The target is a DUF5133 domain-containing protein from Streptomyces. Its site is a mostly helical surface where an acidic patch lies beside a more hydrophobic stretch that runs toward the N-terminus.

Target sequence: MLMAHPVILRGLVDRYHELLAQDSAQGSQETRCQLEDVTYTLCVSTGTRTADEALAVAEQQLTAALRDPALRVGRPLDAQLTAS

The starting design is an 80-residue helical minibinder: DEILEDILFIMSRLEAAANETDDKELKRLVKKLIKNRDGSIEKLYEILKEIEDYISKNPEVPVFARAAARTLAFILDVKR

Binder helix 4 makes most of the starting interface. Its R66 and R70 face the target's acidic E30, E36 and D37, while its V63, F64 and A67 gather around target Y40. Further along, binder T71 meets target T41, and binder F74 and I75 cover target I8. All structures and outcomes here come from computation, and none is an experimental measurement.

The first design combines E2->Y, D6->L and R66->K, and is predicted to diminish binding sharply. Binder E2 and D6, on helix 1, only graze the target, whereas R66 forms salt bridges with target E36 and D37. Lysine keeps the charge but lacks arginine's broad guanidinium group, so it may struggle to engage both acids. The variant cannot be placed reliably on the target, and the loss cannot be assigned to one edit.

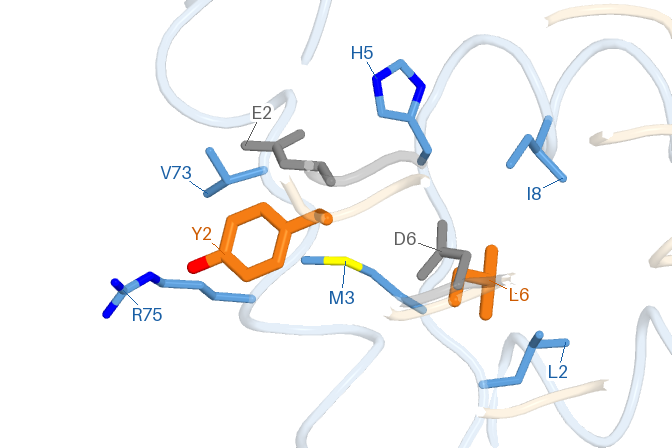
E2->Y and D6->L are overlaid on the earlier pose near target H5 and I8, with old side chains gray, new ones orange and target residues blue. Throughout, dashed lines are the polar contacts of just the one model drawn; a bond that most other predictions lack is treated as absent in the text.

D6->Y alone is predicted to leave binding about the same. The binder's aspartate skims target H5 and I8, while the tyrosine lies against target A4, H5 and I8 and hydrogen bonds to the backbone from M3 to H5. These extra contacts bring no clear benefit, and the start remains the working design.

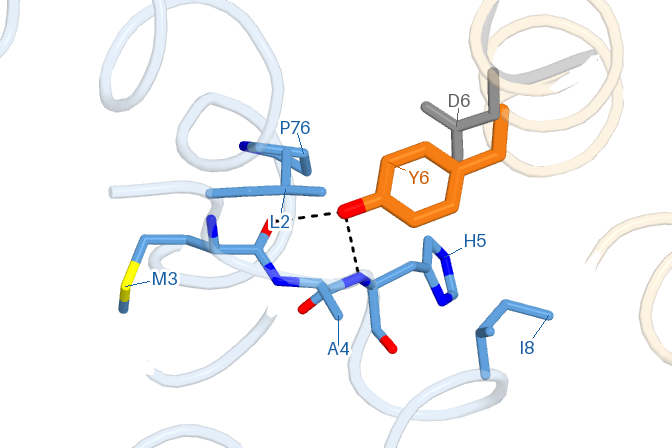
D6->Y is shown beside target M3, A4, H5 and I8.

With V63->T, predicted binding is greatly diminished. The binder's valine, early in helix 4, rests against target E36 and Y40, and the variant has no dependable bound arrangement. Threonine has nearly the same shape but trades a methyl for a hydroxyl, which suggests that this spot needs a nonpolar surface against the tyrosine ring.

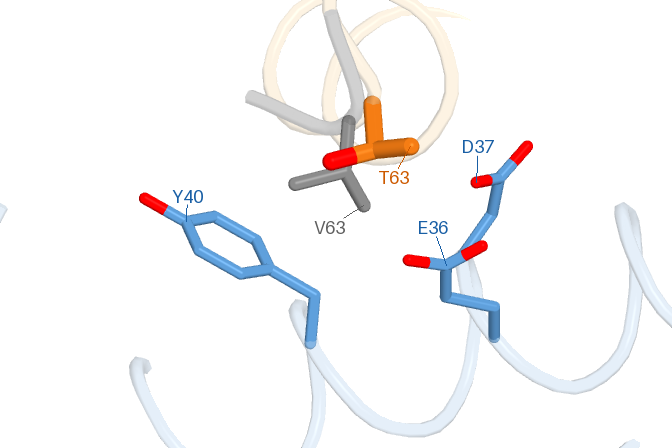
V63->T is overlaid on the earlier pose near target E36, D37 and Y40.

Together, D6->W, R13->H and A67->N are predicted to diminish binding severely. Binder D6 and R13 sit at the fringe of the interface, but A67 is tucked against target D37 and Y40. A larger, polar asparagine may fit poorly there, though the edits are not separated and the new contacts are uncertain.

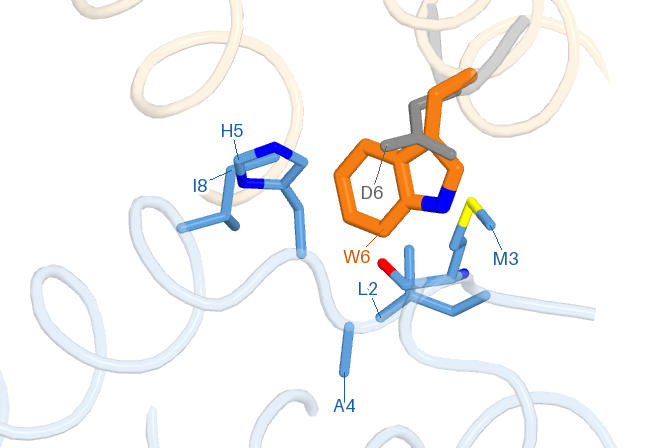
D6->W is overlaid on the earlier pose near target A4, H5 and I8.

The design carrying F9->Y, R66->K and R70->P is also predicted to diminish binding by a wide margin. Binder F9 only brushes target M1, but both arginines pair with target D37, and binder R70 also reaches target E30. Proline removes a charge and could distort the middle of helix 4. That is a plausible cause, but there is no trustworthy complex to check it against.

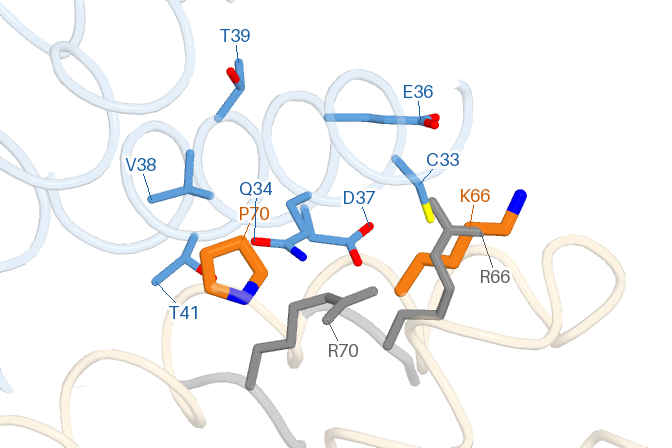
R70->P and R66->K are overlaid on the earlier pose near target C33, Q34, E36 and D37.

E2->S, L48->A and F74->Q give a large drop in predicted binding. Of these binder positions, only F74 makes substantial contact, covering target I8 and G11, and the variant's placement is unresolved. Glutamine would give up that hydrophobic cover. Binder L48, on helix 3, has no consistent contact with the target, but shortening it might also weaken the binder's own fold.

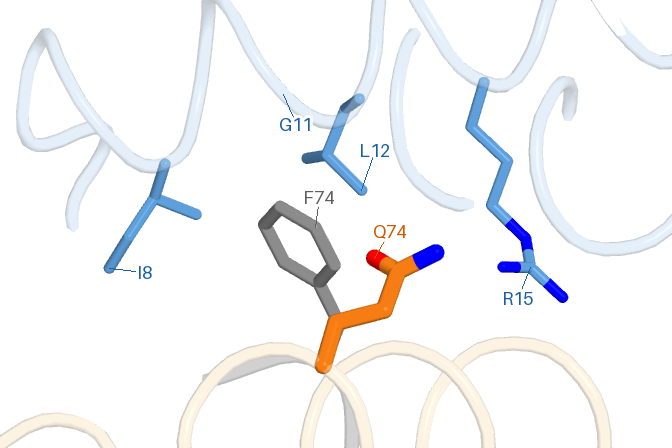
F74->Q is overlaid on the earlier pose near target I8, G11 and L12.

For E20->D, predicted binding is essentially unchanged. This helix 1 position of the binder does not engage the target with either side chain, and the edit keeps the negative charge. It is not carried forward.

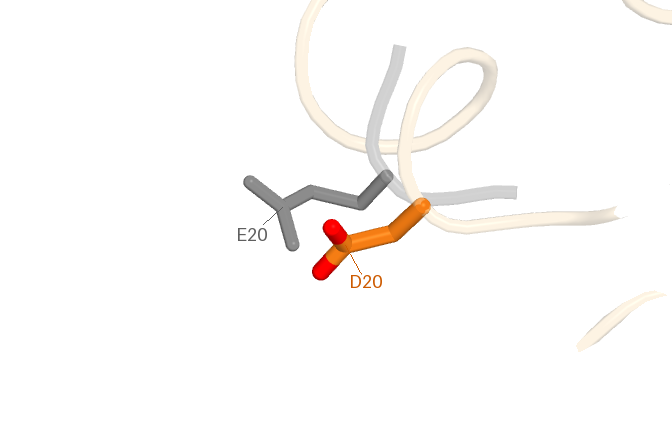
E20->D is shown with no target residue close enough to draw.

T71->L is predicted to diminish binding strongly. The binder's threonine both touches target T41 and hydrogen bonds to it, whereas the leucine variant finds no convincing position on the target. Leucine removes the hydroxyl and adds bulk, and either could spoil a close polar fit.

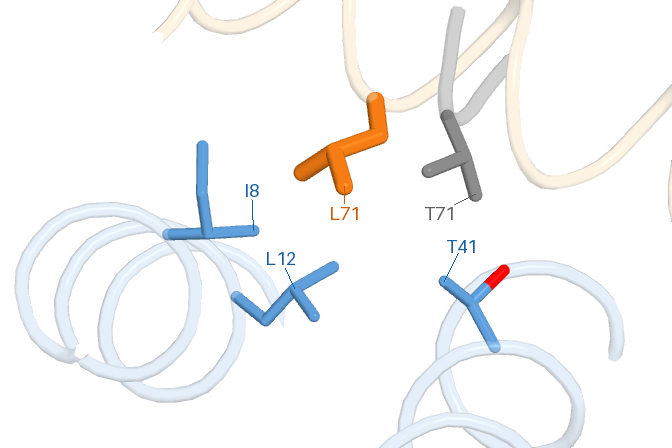
T71->L is shown with target I8, L12 and T41.

R70->L, on its own, is expected to diminish binding heavily. Binder R70 lies along target Q34 and D37 and forms salt bridges with target E30 and D37. The variant's contacts are uncertain, but leucine cannot pair with an acid, so the likely lesson is that hydrophobic bulk does not replace charge here.

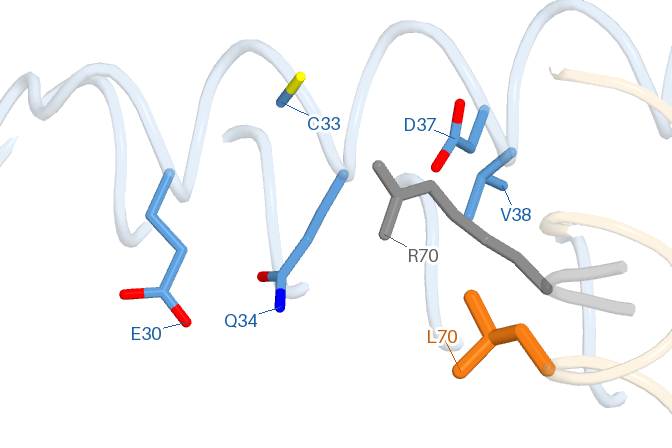
R70->L is shown with target E30, Q34 and D37.

The loop edit P59->Y is predicted to diminish binding greatly. Binder P59 makes only glancing contact with target Q29, and the variant cannot be positioned with confidence. The contacts do not explain so large a loss. Perhaps the rigid proline helps set the path of the chain into helix 4.

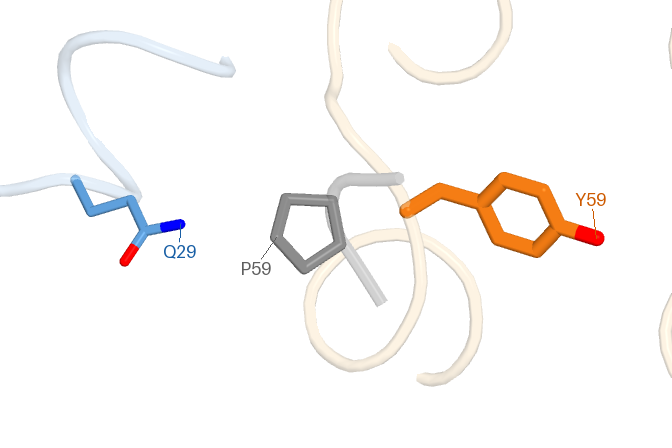
P59->Y is overlaid on the earlier pose near target Q29.

With R66->H, predicted binding falls steeply. The binder's arginine lies against target C33 and D37 while bridging the charges of E36 and D37, and no reliable complex emerges without it. Histidine is shorter and mostly neutral, so this single edit points to a need for reach and positive charge.

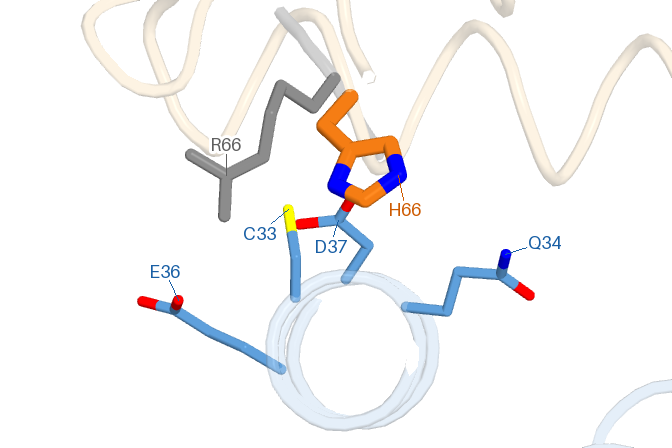
R66->H is overlaid on the earlier pose near target C33, E36 and D37.

Combining D6->E, R70->A and F74->I is predicted to diminish binding sharply. Alanine cannot make the salt bridges to target E30 and D37, and isoleucine replaces the flat ring over target I8 and G11 with a branched chain. The new interface is undefined. The result agrees with R70->L, although the other edits may contribute.

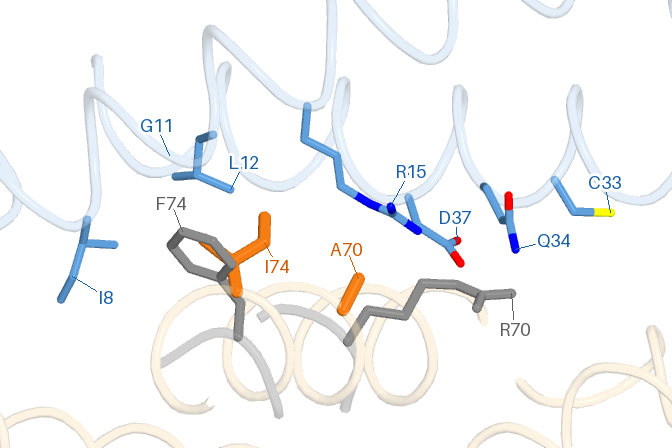
F74->I and R70->A are shown with target I8, G11, Q34 and D37.

D1->S is predicted to boost binding, and this variant becomes the working design. Neither side chain at the binder's N-terminus holds a contact with the target. Elsewhere, binder F74 now also reaches target L12. Any effect is presumably indirect, since the contacts at the edited position do not explain it.

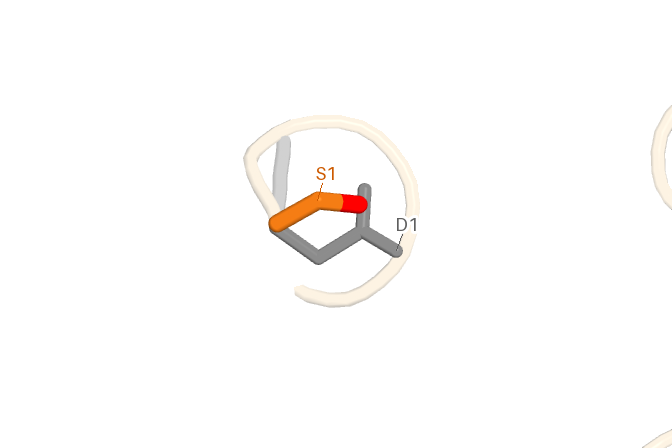
D1->S is shown with no target residue close enough to draw.

Adding F9->Y, A67->Y and T71->Q to that working design is predicted to diminish binding severely. Binder F9 is not engaged here, but A67 sits against target D37 and Y40, and binder T71 hydrogen bonds to target T41. Larger side chains at these central positions could hold helix 4 away from the target. With several edits and no dependable structure, this remains an inference.

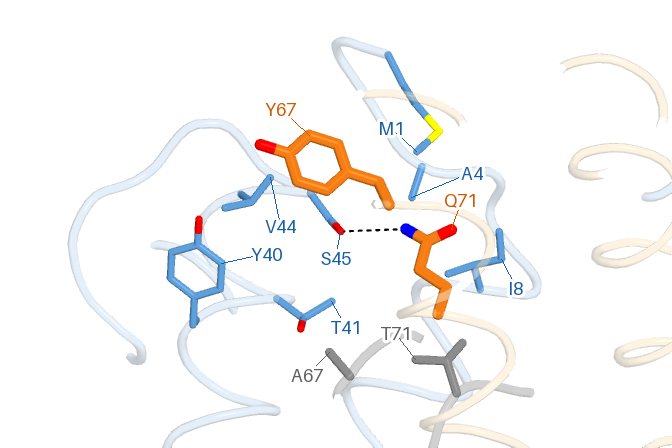
T71->Q and A67->Y are shown with target Y40, T41 and V44.

I10->W, S56->V and F64->P together are predicted to boost binding, and all three join the working design. On binder helix 1, I10 has no lasting contact in the previous working design, while the larger tryptophan rests on target T41 and V44. On helix 3, valine gives up the serine's hydrogen bond to target E30. Proline keeps the contact with target Y40 and sits near the start of helix 4, where its ring is usually easier to accommodate than mid-helix.

The binder also shifts, bringing more of helix 1 into play. Its D6 hydrogen bonds to the backbone of target H5, its F9 meets target V44, and its R13 hydrogen bonds to target Y40. In exchange, binder R70 leaves target Q34 and binder F74 leaves target I8. The broader interface may explain the gain, but no edit can be credited alone.

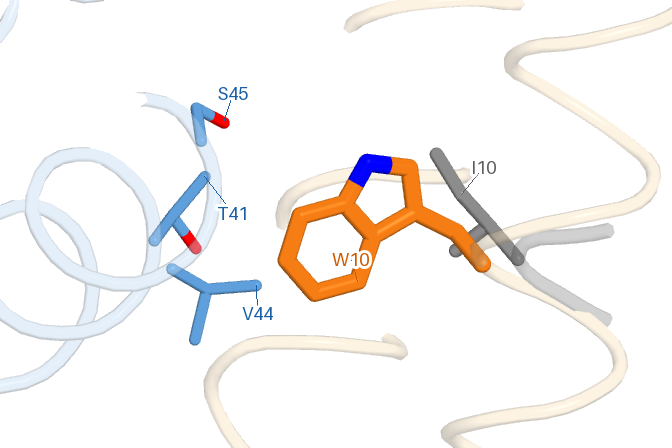
I10->W is shown near target T41, V44 and S45, with the old binder overlaid on the new pose.

Against this working design, D6->A, R66->F and F74->A are predicted to diminish binding greatly. They remove, respectively, the side chain that bonds to the backbone of target H5, the charge that pairs with target E36 and D37, and the ring over target G11 and L12. The variant has no well-defined placement, and any of these losses could matter.

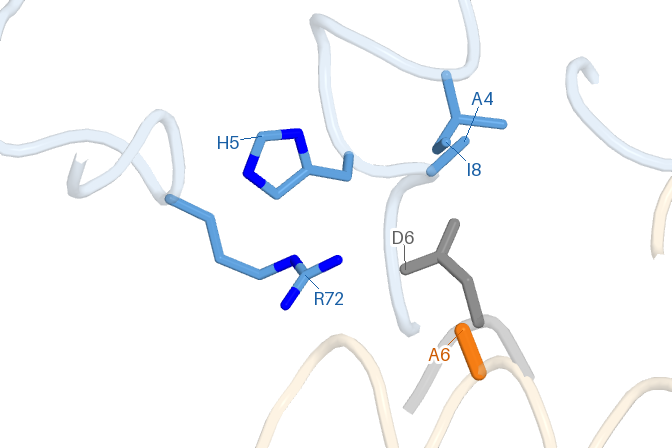
D6->A is overlaid on the earlier pose near target A4, H5 and I8.

With E5->N, R66->Y and A67->N, predicted binding is again much diminished. Binder E5 only grazes target L2, so the helix 4 edits are the likelier causes, although the new contacts cannot be read reliably. Tyrosine offers no positive charge to target E36 and D37, and asparagine may crowd target D37 and Y40.

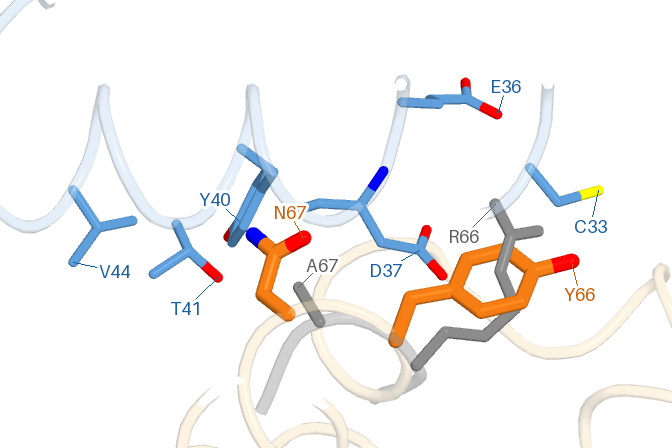
R66->Y and A67->N are overlaid on the earlier pose near target E36, D37 and Y40.

The best design of the series carries D1->S, I10->W, S56->V and F64->P. It is predicted to bind far better than the start, and its interface is modelled with confidence.

Final sequence: SEILEDILFWMSRLEAAANETDDKELKRLVKKLIKNRDGSIEKLYEILKEIEDYIVKNPEVPVPARAAARTLAFILDVKR

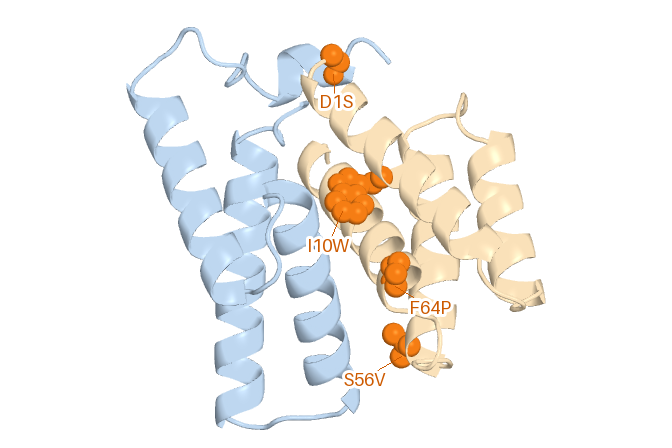
The final complex is shown with the target pale blue, the binder pale orange and the side chains that differ from the start as orange spheres.

The predictions favor a binder whose helix 4 presents R66 and R70 to the target's acidic E30, E36 and D37, a nonpolar V63 to target Y40, and a small hydrogen-bonding T71 to target T41. Single edits support each of these choices. Combined edits suggest, less firmly, keeping binder A67 small and binder F74 aromatic over target G11 and L12. In the best design, binder I75 and V78 cover target I8, and helix 1 adds a second contact surface, with aromatic F9 and W10 at target V44 and hydrogen bonds from binder D6 and R13. That design also favors serine over aspartate at the binder's N-terminus.

The predictions argue against neutralizing either helix 4 arginine, making binder position 63 polar, or adding bulk at binder positions 67 and 71. They also favor keeping the binder's loop residue P59, despite how little it touches the target.